Fitting a helical minibinder to a GyrI-like protein

A tyrosine on one of the target's strands offers a binder both a ring to lean on and a hydrogen-bonding partner. It lies amid a largely hydrophobic surface of a GyrI-like domain-containing protein from Pseudomonadota.

Target sequence: MPMSAIERKVLEKEQPILFIRRRLSFADLQRTMGECFGALYGHGQAAGLAIAGLPVARFVSTGPGLWTVDFVMPLAASAESNGEMQMGVLPSGPVAFAVHHGAYDSLSETNAAIEGWIETNGFAVGGPPWESYVTSPGETPDPADWRTEVFWPLKS

Starting binder: MKVSEKEEEKLVYQLIYLGLKYFILLQYYKENGGKDEAIKEAIERIEKMIEELQEEYERFVEEQQ

Backbone model:
């Protein structure tokens, strides 16, 4: 199956992060992503920050031609902003949640399914969705084995 | 959403997904001293997928002209 069942769950804690926000075209996205994650993780290592996980992408807005995306480094504790790197959180509280399985070409279908589920169940979107990777290093030679957690904040 | 906007959104999700995996695998490969052949092969496959996706996007943009 391309995804788990969609569920409402409550995130008990905010996740501290540093992030870089960019407004980009598709043409710039690959290069900018590499630069942003390189800067975030390089800074985290150099400053001795307690890095708490794999990179996250948060979709602030999606639209024709230009997208606003947060490139996110999770932290075990809050850190100070540094230049373009902003301190923030991934929110606590209710989310619509699913695990996307396998092929990258169906990820948009997972997000569309969660958005439809939110409407059908009488909830409202409460903030920008984000994606977090679950697959550990060394387990990813076949894209069909990849797993991505997808979170959509809900209004309380 | 128009059909063309849905296609563009699909391509953006695909590129972000592949780009995140690419970054993660590159970091893992470097941390392992550049010795893991299976990870090297996975990186090479993702590079090819990204190239194909960029070509697909270029064709999509040309068709909207």
């Amino acid at each position: 199956m391309p995804m788990s069942a969609i569920e409402r769950k409550v995130l008990e804690k905010e996740q501290p992060i540093l992030f870089i926000r960019r407004r980009l075209s598709f043409a710039d996205l690959q290069r900018t992503m590499g630069e942003c994650f390189g800067a975030l993780y390089g800074h985290g290592q150099a400053a001795g920050l307690a890095i708490a996980g794999l990179p996250v992408a948060r979709f602030v807005s999606t639209g024709p031609g230009l997208w606003t995306v947060d490139f996110v480094m999770p932290l075990a504790a809050s850190a100070e902003s540094n230049g373009e790197m902003q301190m923030g959180v991934l929110p606590s509280g209710p989310v619509a949640f699913a695990v996307h399985h396998g092929a990258y070409d169906s990820l948009s279908e997972t997000n569309a399914a969660i958005e439809g589920w939110i409407e059908t169940n009488g909830f409202a979107v409460g903030g920008p969705p984000w994606e977090s990777y679950v697959t550990s290093p060394g387990e990813t030679p076949d894209p069909a084995d990849w797993r991505t957690e997808v979170f959509w904040p809900l209004k309380s | 959403m128009k059909v063309s906007e849905k296609e563009e959104e699909k391509l953006v999700y695909q590129l972000i997904y592949l780009g995140l995996k690419y970054f993660i695998l590159l970091q893992y490969y470097k941390e392992n001293g550049g010795k893991d052949e299976a990870i090297k092969e996975a990186i090479e496959r993702i590079e090819k997928m990204i190239e194909e996706l960029q070509e697909e996007y270029e064709r999509f943009v040309e068709e909207q002209q």

The binder has 65 residues, and its first helix makes most of the contacts, supported by the second. All structures and outcomes here are computed, so they are plausible estimates rather than measurements. Every swap is in the binder, and each mutant is compared with the parent, the best design so far.

Up, down or flat: predicted binding after Y13L, Q14R and Y57F?

Result: flat, so the parent stays. On the first helix, L13 keeps the tyrosine's contacts with target F59 and S108 but loses N111, while R14 keeps target Y104 and loses D105. On the second, F57 still meets target F26. The lost polar neighbours seem to matter little.

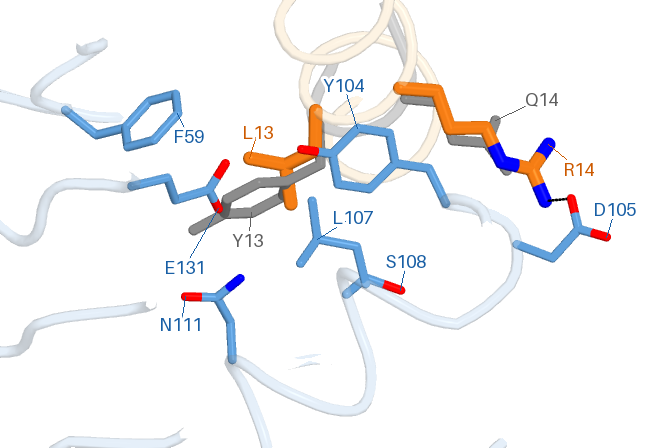
Y13L and Q14R near target F59, Y104, D105, S108 and N111, with old side chains gray, new ones orange and target residues blue. Each close-up shows one of several predicted models, with close polar atoms joined by dashes; the discussion ignores those that don't recur across predictions.

How would Y13K, L15M and K21G change modelled engagement with the target?

Result: they strengthen it, and this mutant becomes the parent. K13 retains only target F59, and M15 takes over the leucine's place against target F26 and L29. G21 gives up packing on target Y133 and W146 but hydrogen-bonds to Y133 through its backbone. Binder E9 and V12 also reach target F59. Removing the long lysine may let the helix settle, though no swap is tested alone.

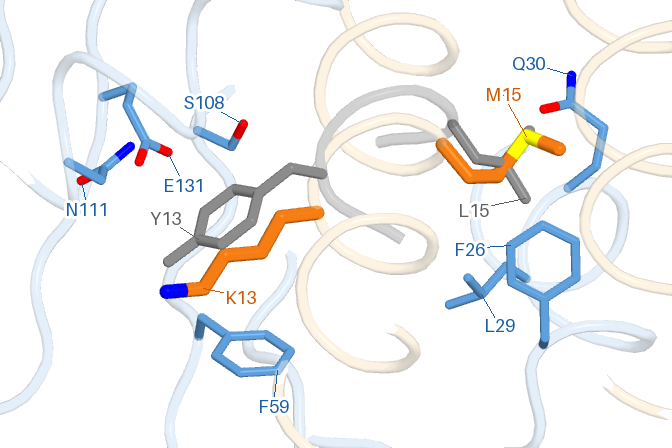
Y13K and L15M with target F26, L29, F59, S108 and N111.

Do E8K, F23L and Y57F leave the target more firmly bound in the prediction?

Result: no, far less firmly, and no reliable placement emerges. In the parent, E8 rests on target W67, F23 on target F37 and P55, and Y57 on target F26. Y57F appeared earlier in a neutral mutant, so suspicion falls on the charge reversal or the loss of the ring at 23.

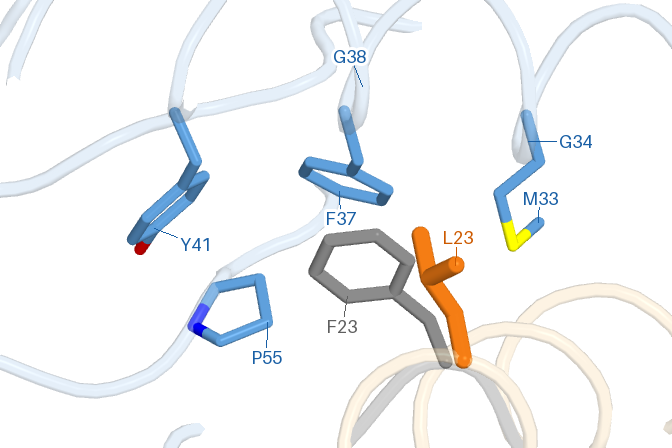
F23L, laid onto the parent's pose, near target M33, G34, F37 and P55.

If you tried K13P, Y22I and R45L, what would you expect for binding?

Result: a steep predicted decline, with the binder's position uncertain. The parent's K13 lies on target F59, whereas Y22 only grazes target Q30, and R45 target P141 and D142. Proline lacks the backbone hydrogen a helix needs, making it the likeliest culprit.

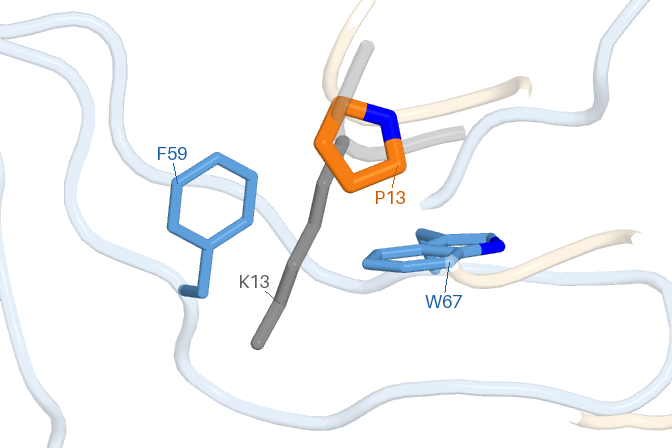
K13P beside target F59 and W67.

M15F, G21A and Y57E: keep or toss, going by predicted binding?

Result: toss; it worsens. F15 adds target Q30 to F26 and L29, and E57 puts a charge against the greasy target F26. A21 touches target P137 and W146, but the backbone bond to target Y133 disappears, as does binder L20's contact there. Even a methyl group may crowd this spot.

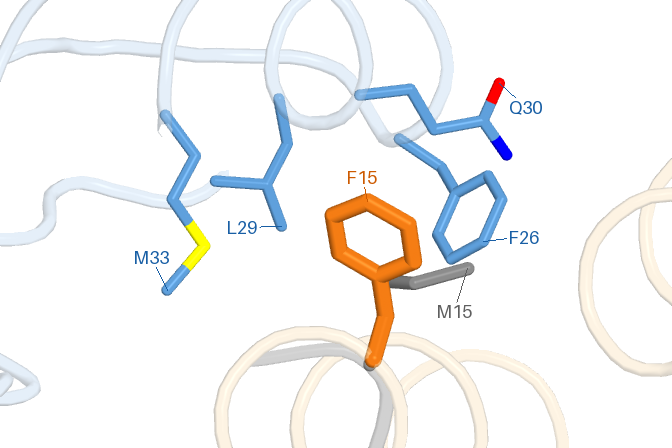
M15F with target F26, L29, Q30 and M33.

Would the mutant with L11F, L18P and I39L be expected to bind better or worse than the parent?

Result: worse, and the binder shifts. Position 11 loses its faint touch on target F26, and P18 only brushes target Y104, where leucine packed. L39 trades target G138 and P141 for W146. Another proline inside the main helix plausibly disturbs the fit.

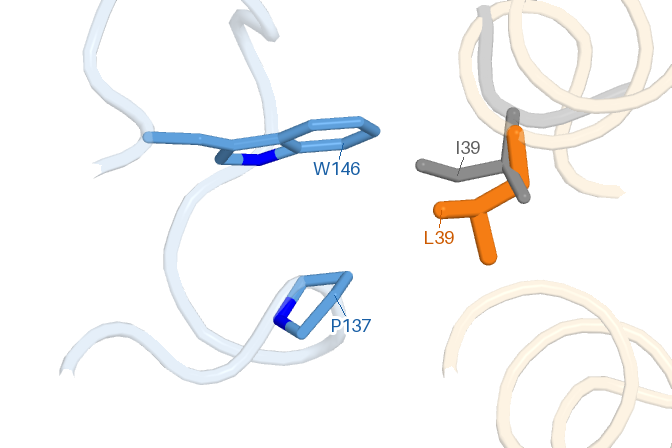
I39L near target P137 and W146, with the old binder laid onto the new pose.

Up, down or flat: computed binding after Y17T, L20N and F23Y?

Result: sharply up, giving a new parent in a shifted pose. T17 keeps only target L107, surrendering the tyrosine's contacts with Y104, Y133, W146 and T148. N20 hydrogen-bonds to the backbone of target P55 and A57, which leucine could only lean on. Y23 adds target M33 and G34 to F37 and P55, while binder I24 and L25 reach target Y104. Perhaps less bulk at 17 lets the helix reseat with the asparagine's amide satisfied, but the swaps share the credit.

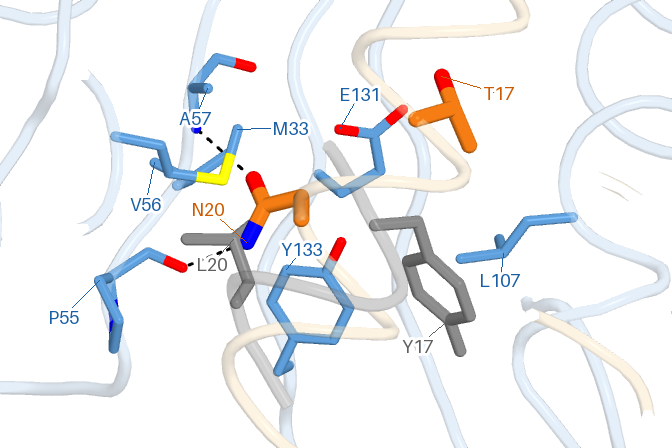
Y17T and L20N with target P55, V56, A57, L107 and Y133.

What do G19L, Y28F and L53V do to predicted engagement?

Result: they strengthen it, and the mutant becomes the parent. Glycine hardly reached target M33, whereas L19 nestles against target L29, Q30 and M33, and leucine also suits a helix better. F28 adds target L54 and S136 to P137 and G138. V53 only skims target F26, and binder E9 gains a hydrogen bond to target T62. Fuller hydrophobic packing is a reasonable explanation.

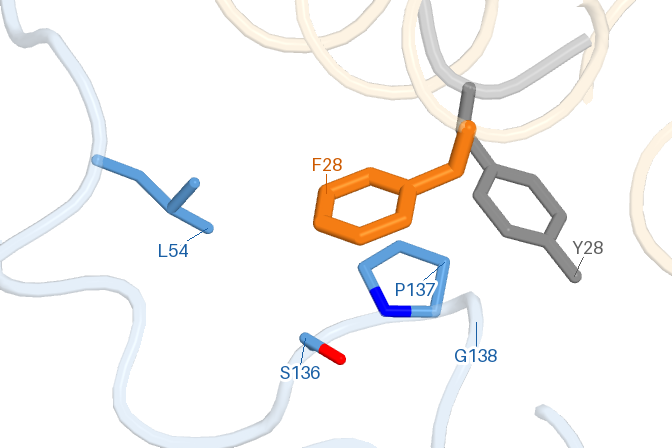
Y28F with target L54, S136, P137 and G138.

Is the target held more firmly, as modelled, with M15Y, I46V and Q64M?

Result: no, about as firmly, and the parent stays. Y15 covers target F26 and L29 as methionine does. The shorter V46 keeps target D105 but loses Y104, and position 64 has no lasting target contact either way.

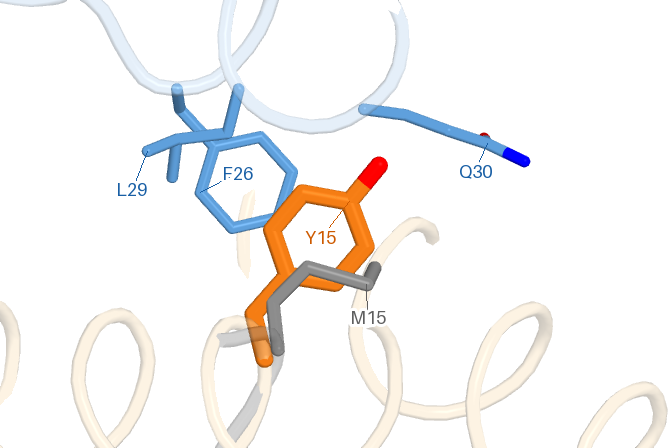
M15Y with target F26, L29 and Q30.

What would you anticipate for binding from I16A, L19I and A38V?

Result: a large predicted decline. I19 keeps the same target neighbours, and V38 still meets target P143. But I16 sits among target L29, A57, F59 and V69, whereas A16 merely grazes L29 and M33. An emptied hydrophobic pocket is the most likely cause.

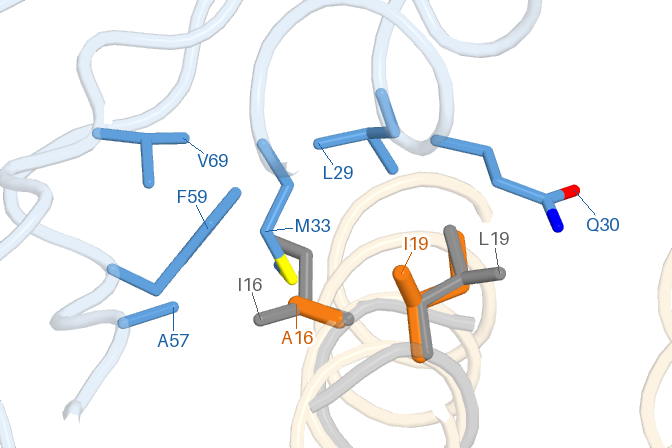
I16A and L19I with target L29, Q30, M33, A57, F59 and V69.

Keep or toss M15Y, Y22H and I46V?

Result: either, since predicted binding is essentially unaffected; the parent stays. Y15 again lies on target F26 and L29, H22 touches target Q30 as lightly as tyrosine does, and V46 this time retains both target Y104 and D105. The interface hardly changes.

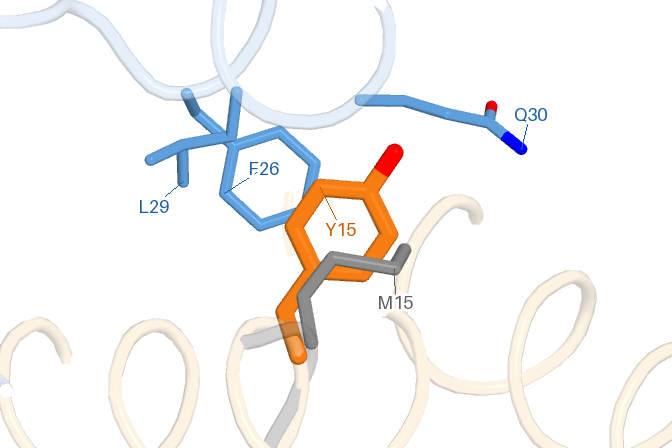
M15Y beside target F26, L29 and Q30.

Better or worse than the parent: M15L, F28K and I39T?

Result: worse, by the prediction. L15 preserves the contacts with target F26 and L29. K28, however, loses target S136 and G138, and T39 loses target W146. Shorter or more flexible polar side chains probably cover this proline-rich target loop less well.

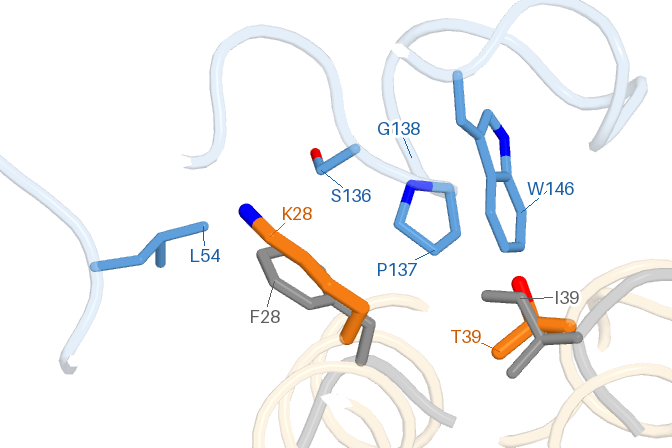
F28K and I39T with target L54, S136, P137, G138 and W146.

Up, down or flat: predicted binding after E8R, M15Y and N32S?

Result: flat, with no change of parent. R8 still rests on target W67, Y15 keeps its usual neighbours, and position 32 stays clear of the target. A positive charge at 8 is tolerated here, which points toward F23L in the earlier E8K mutant, although the parent has changed since.

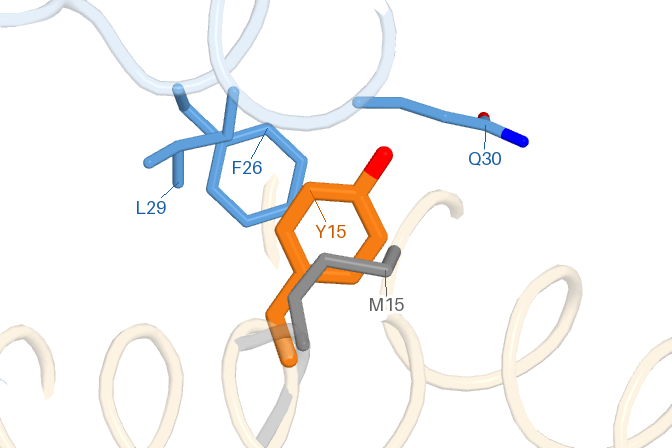
M15Y against target F26, L29 and Q30.

How would E8Q, E9D and N20K alter computed engagement?

Result: they weaken it. Q8 draws back from target W67, while D9 hydrogen-bonds to both target T62 and W67. K20 forms a salt bridge with target E131 and keeps the bond to A57, but loses the one to P55, along with packing on F37 and Y133. The new charge pair apparently cannot replace the asparagine's snug fit.

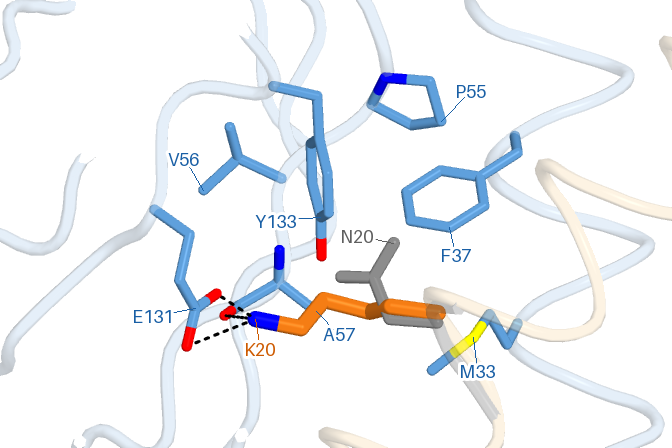
N20K with target F37, P55, A57, E131 and Y133.

Are E8I, A42F and Y57L predicted to hold the target more firmly?

Result: no, far less firmly. I8 still meets target W67, and L57 target F26. On the second helix, A42 lies against target W146, whereas F42 meets A103 and P143 instead, and binder N20 loses target M33 and F37. The ring may wedge the partners apart, though the contacts do not fully explain so large a drop.

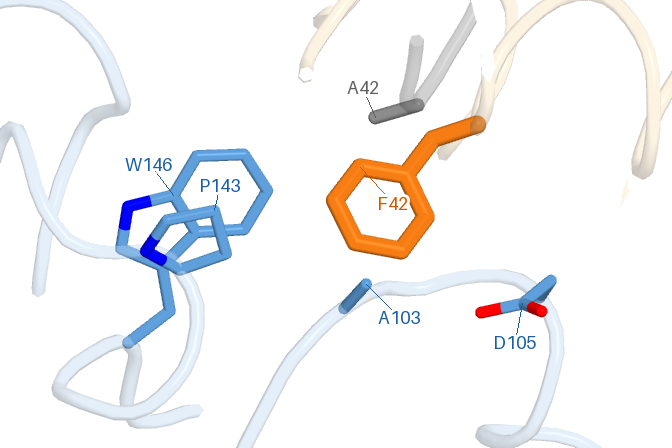
A42F with target A103, D105, P143 and W146.

If you tried V12L, I16W and G21W, what would you expect for binding?

Result: a large predicted decline, with a shifted pose. L12 keeps target W67 but trades F59 for F26. W16 reaches further, to target M33 and F71, and W21 spreads over target A103, Y133, T135, P137 and W146. Yet binder N20 loses its bond to target P55, and E9 its bond to target T62. The bulky rings probably displace the helix, so more contact need not mean a better fit.

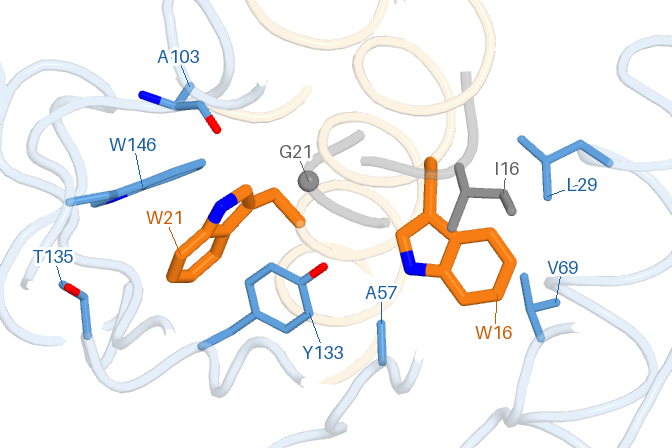
I16W and G21W with target L29, A57, V69, A103, Y133, T135 and W146.

The best design overall is the parent formed by G19L, Y28F and L53V, which also carries Y13K, L15M, K21G, Y17T, L20N and F23Y. It is predicted to bind far better than the start, with a confidently modelled interface.

Final binder: MKVSEKEEEKLVKQMITLLNGYYILLQFYKENGGKDEAIKEAIERIEKMIEEVQEEYERFVEEQQ

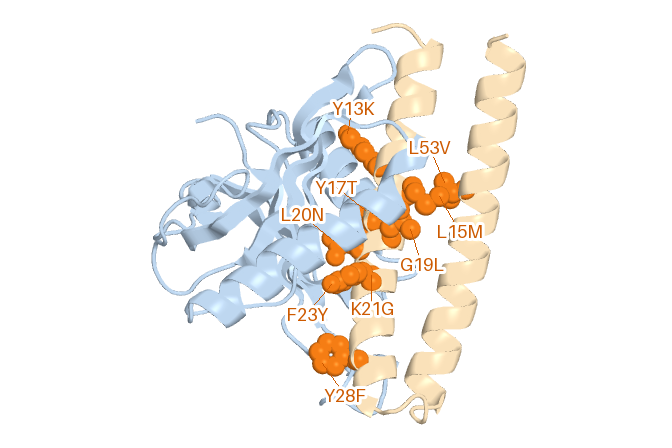
The final complex, with the target pale blue, the binder pale orange and side chains that differ from the start as orange spheres.

What does this target want? With the caution that swaps always come in groups, the predictions favor a first helix with medium-sized hydrophobic residues at 16 and 19, against the target patch formed by L29, M33, F59 and V69. They favor asparagine at binder position 20 to bond with the backbone of target P55 and A57, and little bulk nearby, with threonine at 17 and glycine at 21. Aromatic rings suit binder position 23, by target F37, and 28, by target L54 and P137, with I24 and L25 packing between them. On the second helix, isoleucine at 39 and a small alanine at 42 suit target W146. Binder position 15 accepts methionine or tyrosine, and 8 accepts either charge.

The predictions disfavor proline within the first helix, a much smaller or larger residue at 16, added bulk at 21 or 42, lysine at 20, and polar replacements at 28 and 39.